Scientist: The target is a bacterial DUF4440 domain-containing protein: MENNKEVQILEAEELLCKAMLESDTISLDKLLSSNLIFTNHLGQILGKKDDLEAHKSGLLRISHISVEDQQIKLQQDTAVIFAKVTINGNYDGNPANGTFRFTRVWQNTEGNHWEVIAAHSSLMTV

The starting antibody Fv, numbered sequentially along each chain, is: VH: QVQLVQSGAEVKKPGASVKVSCKAFGYVSTLQYMHWVRQAPGQGLEWVGWIYLKNGDTNYAQKFQGRVTMTRDTSISTAYMELSRLRSDDTAVYYCARSYYASSPFMIWGQGTMVTVSS VL: DIQMTQSPSSVSASVGDRVTIACRASESIGDELNWYQQRPGKAPQLLIYAADNLKSGVPSRFSGSGSGTDFTLTINSLQPEDFATYYCQQTYEPPLTFGGGTKLEIK

Computed backbone of the complex, before any changes:
Amino acid sequence: MENNKEVQILEAEELLCKAMLESDTISLDKLLSSNLIFTNHLGQILGKKDDLEAHKSGLLRISHISVEDQQIKLQQDTAVIFAKVTINGNYDGNPANGTFRFTRVWQNTEGNHWEVIAAHSSLMTV
Amino acid sequence: QVQLVQSGAEVKKPGASVKVSCKAFGYVSTLQYMHWVRQAPGQGLEWVGWIYLKNGDTNYAQKFQGRVTMTRDTSISTAYMELSRLRSDDTAVYYCARSYYASSPFMIWGQGTMVTVSS
Amino acid sequence: DIQMTQSPSSVSASVGDRVTIACRASESIGDELNWYQQRPGKAPQLLIYAADNLKSGVPSRFSGSGSGTDFTLTINSLQPEDFATYYCQQTYEPPLTFGGGTKLEIK
């Protein structure tokens, strides 16, 4: 059924979360498009290099990720993920905790390889 | 890496009950269904049922209805399967496995728990 | 209940061979067919889901095909680690039934 393509996206999302928790830049490099545009909750535009460097340098360490209210909209070779994500971690020695509403766009490339091409996060006040 | 670690082997007499545990390690927040599958010695795989870890809803194969109870304790990331009124043909390895949806592929499996039922 | 029938029940092959395993459902299950590999003494592992999708990390020598009632697992250029038992499973509707298994043995 339609859930089979959703399994691909859910596996990709799980691999992404695991890579972030482990600061696994090899996996992150495979999961993020070179053309990634991420708009964070502060309105800053970030790319793949920014994310990889934050992990490589040790400035960003994520200790916890939980995902709630996840929805998937799948259209051909594009999947849009909506989720409530709670993140605990440290940035440059300071707590970097928050709950965010994420929108993440995955693009299926050659050979059923999925990459994140866009993301947007908003801080949740509750 | 996500792992499912099951409790140790059990030897039971006919008529007794057994409770097998399955503890998750690592990131599993979207793999919300826990399945139990058994395999008698030298035989194939038989689905027992699932539990939805978010709310505890269950679905059991008809063959096990009335004898199996699946529960979970989310505070310790552990699910349980209890099988009652054991018979010798319940002798099997019991596996836990996790999926994203109720009727979807089993993405990760526990190592299995041998349950032996003998007089 | 949907019955899953695998054939053959066993097959002997050599390293480098191509092997094909069949699985038939008693009624149409669309593409809701998964393949698992079980090495001796180990838990099953998912190889293929939705008939033809390789799970992440599975070597490309494994492939699946079929829809409806007739499905095939193909292993190209067998490796020593491929000698195991293979199970199909339908996930179209509960009970989520498995085929009887196909044991792949070294010749």

Colleague: All the structures and binding effects here come from computation rather than measurement.

Scientist: The first trial is heavy Tyr27→Asn/heavy Leu31→Gly/light Asp31→Trp. The tyrosine lies against target Glu14, Cys17, Ile65 and Val67, the leucine grazes target Glu14, and the aspartate hydrogen-bonds to target Asn4. Is the interaction likely to be reinforced?

Colleague: No, it is predicted to be undermined, and severely. The variant cannot be placed reliably on the target. Losing the ring that spans a target helix and strand may be responsible, but the mutations are not separated. The starting design remains our template, the best so far.

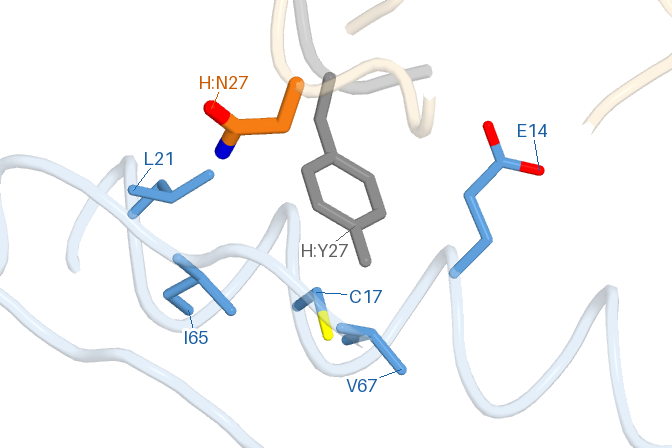
Heavy Tyr27→Asn is overlaid on the earlier pose, with the old side chain gray, the new one orange, and target Glu14, Cys17, Leu21, Ile65 and Val67 blue. Throughout, dashed lines are the polar contacts of just the one model drawn; the text counts only contacts that most of the models share.

Scientist: How is binding affected by heavy Leu31→Thr alone, replacing that glancing contact with target Glu14?

Colleague: Positively, in the prediction, so this becomes the template. Threonine rests against target Asp69, where a small polar group may fit better. The pose shifts: the heavy Gly26 backbone gains hydrogen bonds to target His64 and Ile65, and heavy Val2 replaces heavy Gln1 against target Lys18. Heavy Thr30 and Tyr100 lose their packing against target Val67 and Val7, respectively.

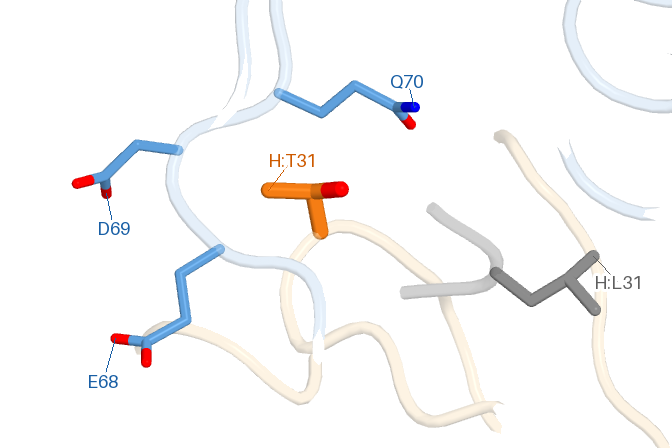
Heavy Leu31→Thr is shown by target Glu68, Asp69 and Gln70, with the old binder laid onto the new pose.

Scientist: Light Asn53 now only brushes target Asn4 and Gln8. In your view, is light Asn53→Glu a gain or a loss?

Colleague: Seemingly neither; a predicted wash, so the template stays. Glutamate hydrogen-bonds to target Asn4, but that may only repay the cost of drawing a charged group out of water.

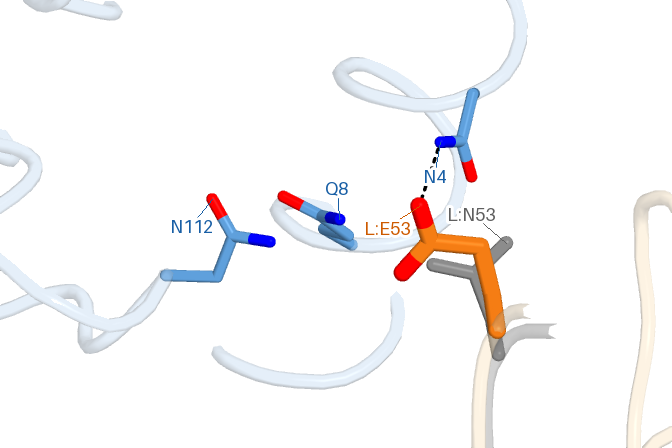
Light Asn53→Glu is shown with target Asn4, Gln8 and Asn112.

Scientist: Evaluate light Asn53→Ser at the same loose contact: better binder, worse binder, or equivalent?

Colleague: Equivalent, as modelled, and it is not kept. Serine hardly reaches target Gln8, so one marginal contact seems to replace another.

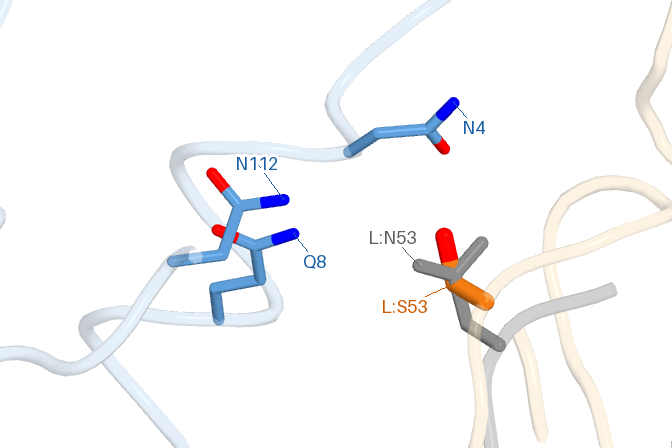
Light Asn53→Ser appears beside target Asn4, Gln8 and Asn112.

Scientist: Heavy Ser29 skims target Val67, while light Asn53 still brushes target Asn4 and Gln8. Does heavy Ser29→Asn/light Asn53→Thr compromise binding relative to the template?

Colleague: No, it's a large predicted improvement, and both mutations are carried forward. Heavy Asn29 sits against target Val67 and hydrogen-bonds to target Gln70, while light Thr53 hydrogen-bonds to target Asn4. Elsewhere, heavy Lys54 gains a salt bridge to target Asp69, heavy Tyr100 regains target Val7, and light Ala50 meets target Asn4. The short polar side chains may steady both ends of the interface, though their shares are unclear.

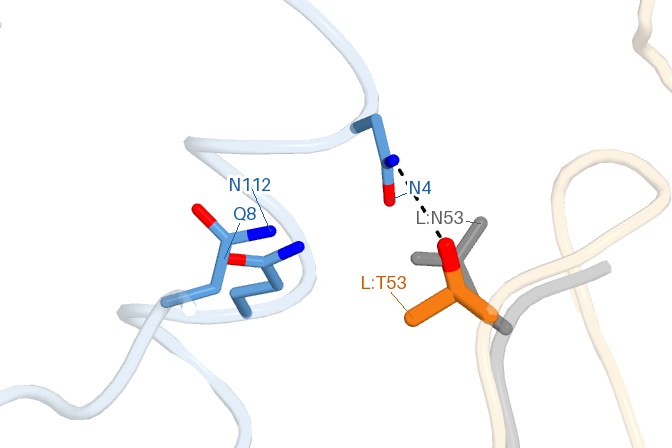
Light Asn53→Thr is drawn with target Asn4, Gln8 and Asn112.

Scientist: Light Lys55 scarcely contacts target Glu11. Classify light Lys55→His as affinity-enhancing, affinity-reducing, or neutral.

Colleague: Affinity-reducing, by prediction, so lysine stays. Histidine both rests against target Glu11 and hydrogen-bonds to it, so the contacts do not explain the loss. Giving up a positive charge near that glutamate might matter.

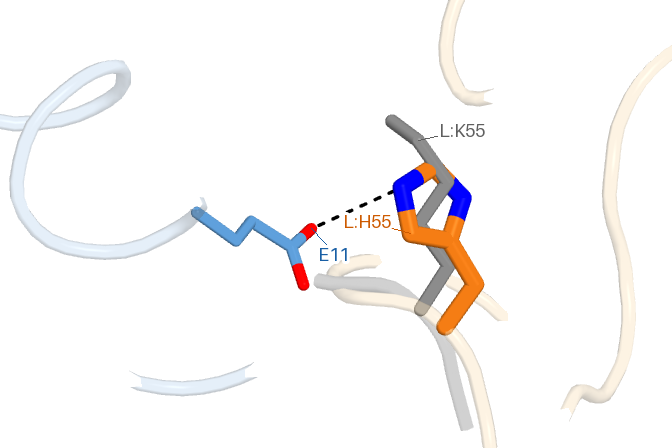
Light Lys55→His is shown next to target Glu11.

Scientist: Next is heavy Gly26→Gln/heavy Thr30→Ile/light Ser56→Tyr. The old residues hydrogen-bond through their backbones: glycine to target His64 and Ile65, threonine to target Val67, and serine to target Glu11. Is the interaction likely to be reinforced?

Colleague: Yes, it is expected to be reinforced, and all three enter the template. The bond to target His64 goes, but the others persist. Heavy Gln26 now leans on target Leu21, heavy Ile30 on target Glu68, and light Tyr56 on target Leu15. Light Tyr49 and Thr53 settle against target Gln8, and heavy Tyr100 trades a bond to the target Leu10 backbone for packing against target Glu14. Larger side chains plausibly cover more surface, though no single mutation can take the credit.

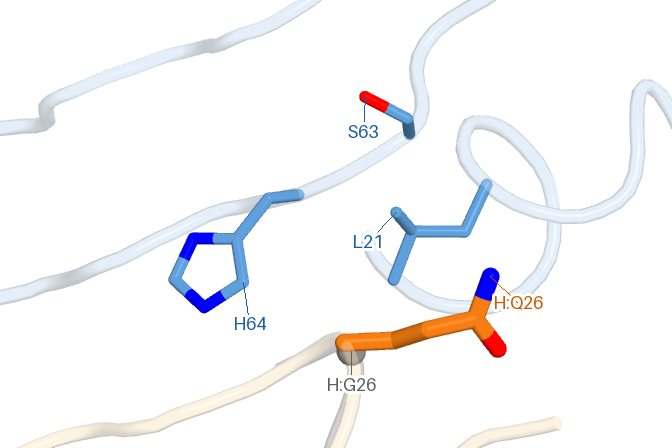
Heavy Gly26→Gln appears with target Leu21, Ser63 and His64.

Scientist: Heavy Val28 pairs its backbone with target Ile65 and Val67 and touches target Ser66. How is binding affected by heavy Val28→Ile?

Colleague: It isn't, really, in the prediction, and valine stays. Isoleucine makes the same contacts, suggesting that this position works largely through its backbone.

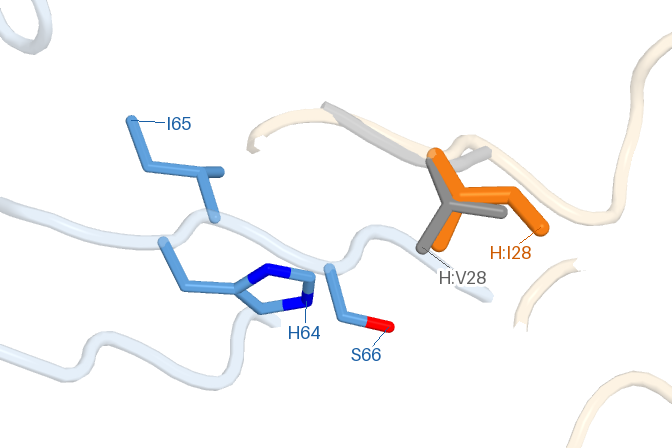
Heavy Val28→Ile is drawn alongside target His64, Ile65 and Ser66.

Scientist: Heavy Gln26 and Ile30 lean on target Leu21 and Glu68, respectively. Is heavy Gln26→Gly/heavy Ile30→Lys a gain or a loss?

Colleague: Seemingly a loss, as computed, so the template holds. Glycine recovers the bond to target His64 but leaves target Leu21. Lysine keeps the isoleucine's contacts and adds a salt bridge to target Glu68. Lost packing or a more flexible loop may outweigh those additions, but either mutation could be responsible.

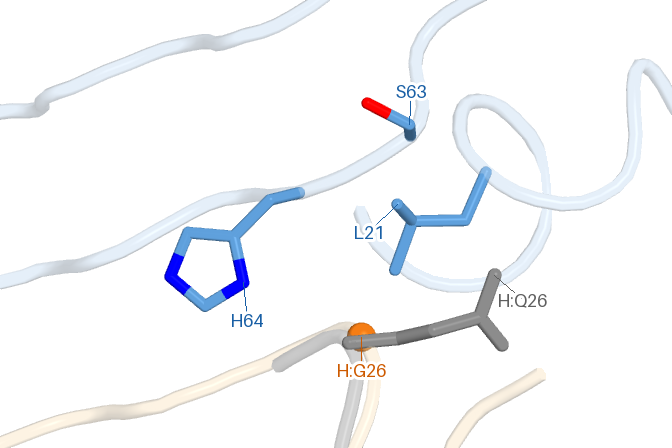
Heavy Gln26→Gly is shown near target Leu21, Ser63 and His64.

Scientist: Evaluate heavy Asn29→Ser/light Thr53→Asn/light Tyr56→Ser. The asparagine engages target Val67 and Gln70, the threonine target Asn4 and Gln8, and the tyrosine target Glu11 and Leu15. Better binder, worse, or equivalent?

Colleague: A far worse binder by prediction, and nothing is kept. Heavy Ser29 loses target Gln70 and only skims target Val67. Light Asn53 bonds to target Gln8 instead of Asn4, and light Ser56 keeps its backbone bond but loses target Leu15. Heavy Tyr100 and light Tyr49 also shed packing. Together these losses probably outweigh a salt bridge gained between light Lys55 and target Glu11.

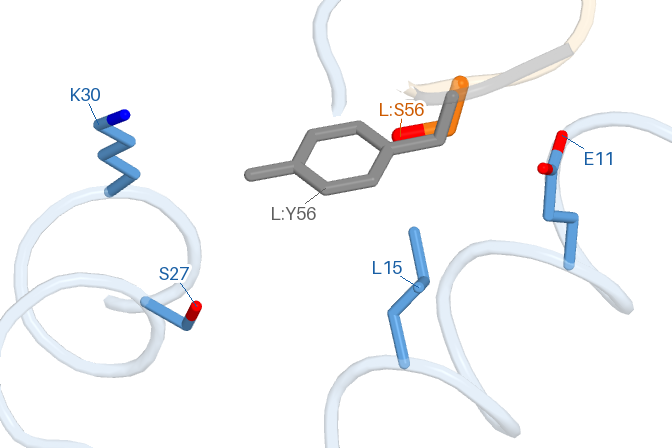
Light Tyr56→Ser appears with target Glu11, Leu15, Ser27 and Lys30.

Scientist: Does heavy Asn29→Ile alone, at that contact with target Val67 and Gln70, compromise binding?

Colleague: Yes, it is predicted to compromise it badly, so asparagine stays. Isoleucine still meets target Val67, but its side chain cannot hydrogen-bond to target Gln70. Heavy Thr31 loses target Asp69, and heavy Tyr100 loses packing against target Val7 and Glu14, though it bonds to the target Leu10 backbone. The asparagine's amide likely helps seat the wider interface.

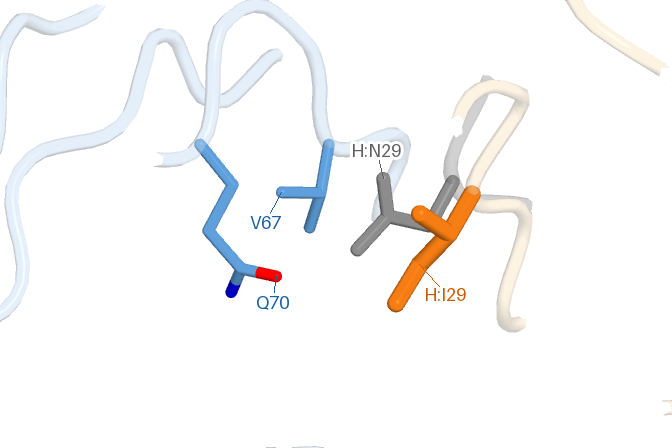
Heavy Asn29→Ile is shown with target Val67 and Gln70.

Scientist: Heavy Tyr27 still lies against target Glu14, Cys17, Ile65 and Val67. Classify heavy Tyr27→Phe: enhancing, reducing, or neutral?

Colleague: Affinity-reducing, as modelled, and tyrosine stays. Phenylalanine touches the same residues, and light Lys55 gains a salt bridge to target Glu11. The hydroxyl appears to matter, but the contacts do not show why.

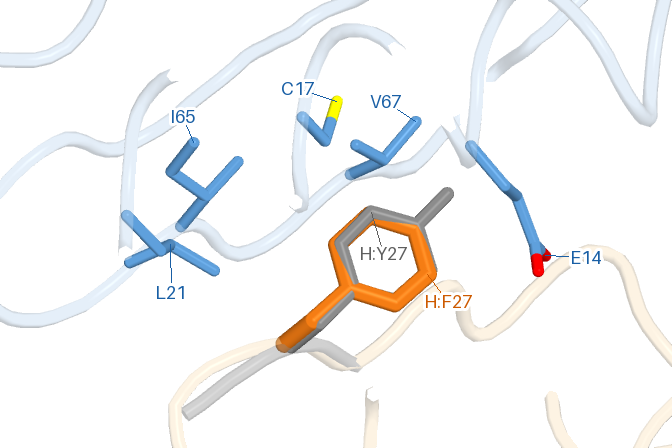
Heavy Tyr27→Phe is drawn among target Glu14, Cys17, Leu21, Ile65 and Val67.

Scientist: Light Asp31 hardly reaches target Met1. Is the interaction likely to be reinforced by light Asp31→Val?

Colleague: No, it is predicted to be left as is, so aspartate stays. Valine makes equally little contact with target Met1, although heavy Tyr100 loses packing against target Glu14. The mutated position seems peripheral in this pose.

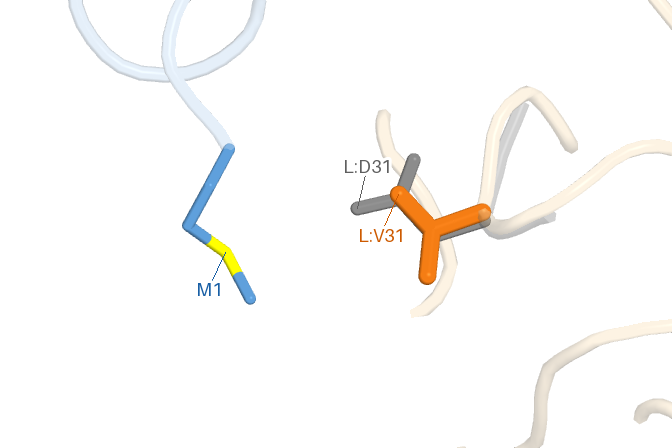
Light Asp31→Val is shown near target Met1.

Scientist: Take heavy Tyr27→Trp/heavy Tyr101→Phe/light Lys55→Leu. Heavy Tyr27 sits against target Glu14, Cys17, Ile65 and Val67, heavy Tyr101 lies on target Glu6 and Leu10 and hydrogen-bonds to the former, and light Lys55 grazes target Glu11. How is binding affected?

Colleague: Very negatively, by prediction, and the template is unchanged. No dependable pose emerges in this trial. An oversized ring, missing hydroxyls and a lost charge are all possible causes.

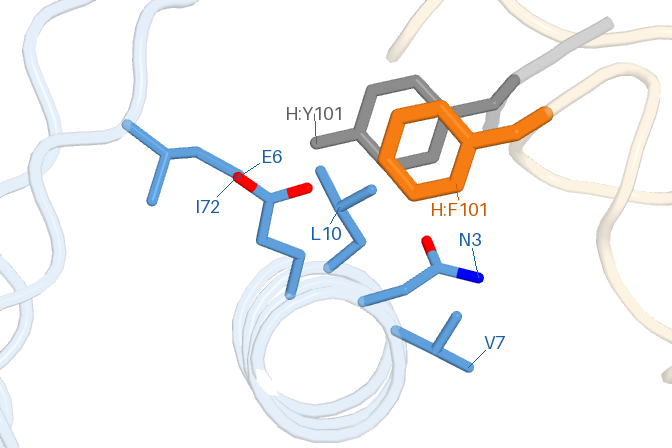
Heavy Tyr101→Phe appears with target Asn3, Glu6, Val7, Leu10 and Ile72.

Scientist: With heavy Gln26 on target Leu21 and heavy Tyr101 on target Glu6 and Leu10, is heavy Gln26→Leu/heavy Tyr101→Asn a gain or a loss?

Colleague: Seemingly a large loss, as computed, so neither is kept. Leucine preserves the glutamine's contacts, but asparagine scarcely reaches target Glu6 and Leu10. Light Tyr49 and Thr53 lose packing against target Gln8, and light Tyr49 loses its bond to target Glu11. Removing the ring is the likelier cause, though it is not isolated.

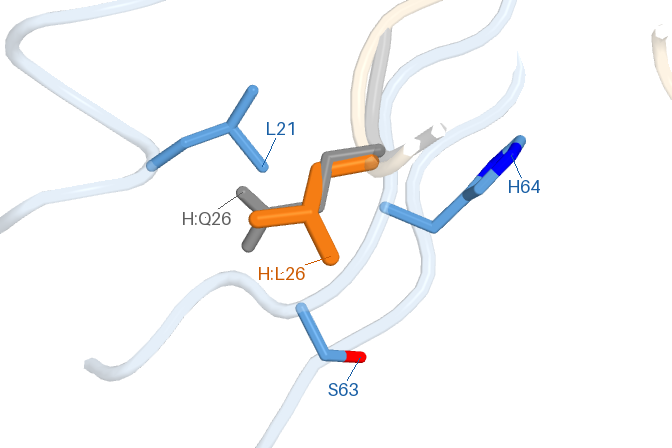
Heavy Gln26→Leu is drawn with target Leu21, Ser63 and His64.

Scientist: Light Tyr56 covers target Leu15 and bonds through its backbone to target Glu11. Evaluate light Tyr56→Trp: better, worse, or equivalent?

Colleague: Equivalent in predicted binding, so tyrosine stays. Tryptophan keeps those contacts and also reaches target Lys30 and Leu31. Perhaps tyrosine already covers the useful surface.

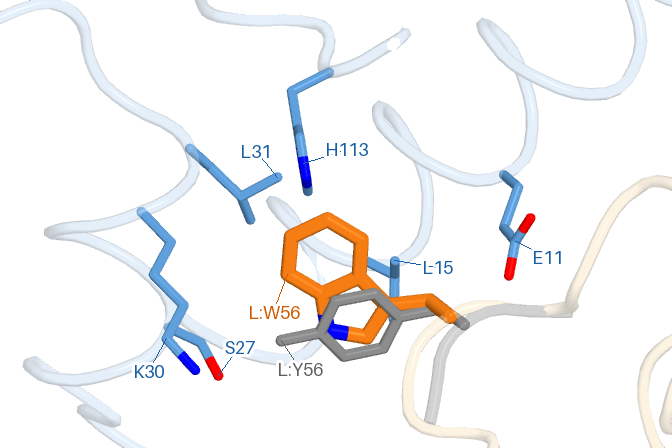
Light Tyr56→Trp is shown with target Glu11, Leu15, Lys30 and Leu31.

Scientist: Which design is best overall?

Colleague: The one carrying heavy Gly26→Gln/Ser29→Asn/Thr30→Ile/Leu31→Thr and light Asn53→Thr/Ser56→Tyr. It is predicted to bind far better than the start, with a confidently modelled interface: VH: QVQLVQSGAEVKKPGASVKVSCKAFQYVNITQYMHWVRQAPGQGLEWVGWIYLKNGDTNYAQKFQGRVTMTRDTSISTAYMELSRLRSDDTAVYYCARSYYASSPFMIWGQGTMVTVSS VL: DIQMTQSPSSVSASVGDRVTIACRASESIGDELNWYQQRPGKAPQLLIYAADTLKYGVPSRFSGSGSGTDFTLTINSLQPEDFATYYCQQTYEPPLTFGGGTKLEIK

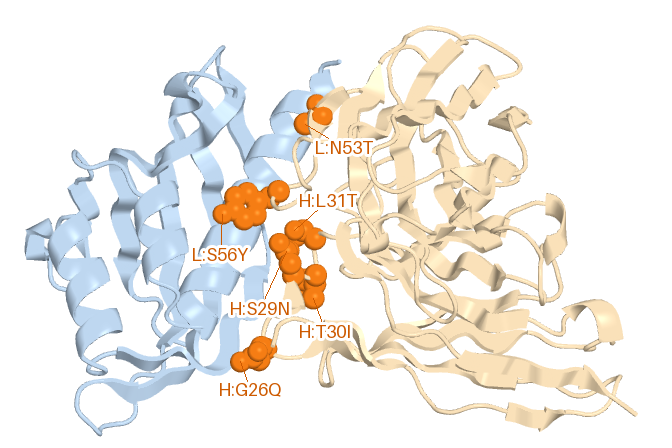
The whole final complex is shown with the target pale blue, the binder pale orange, and side chains that differ from the start as orange spheres.

Scientist: What does this target want from a binder?

Colleague: The predictions favor a first heavy-chain loop whose backbone, at positions 26, 28 and 30, pairs with the target strand at Ile65 and Val67. Within it they favor tyrosine at heavy 27, asparagine at heavy 29 reaching target Gln70, and threonine at heavy 31. Heavy Gln26 and Ile30 add packing, though their support comes only from combined mutations.

Along the target helix, the favored design sets heavy Tyr100 and Tyr101 and light Tyr49 against the surface, hydrogen-bonding to target Glu14, Glu6 and Glu11, respectively. Light Thr53 meets target Asn4, and either tyrosine or tryptophan at light 56 covers target Leu15. Positive residues accompany the acidic surface: heavy Lys54 pairs with target Asp69 and heavy Arg98 with target Glu14, and lysine is preferred to histidine at light 55.

The predictions disfavor replacing heavy Tyr27, even with phenylalanine, putting isoleucine at heavy 29, and probably shrinking heavy Tyr101. An added hydrogen bond, salt bridge or larger ring does not by itself promise better predicted binding.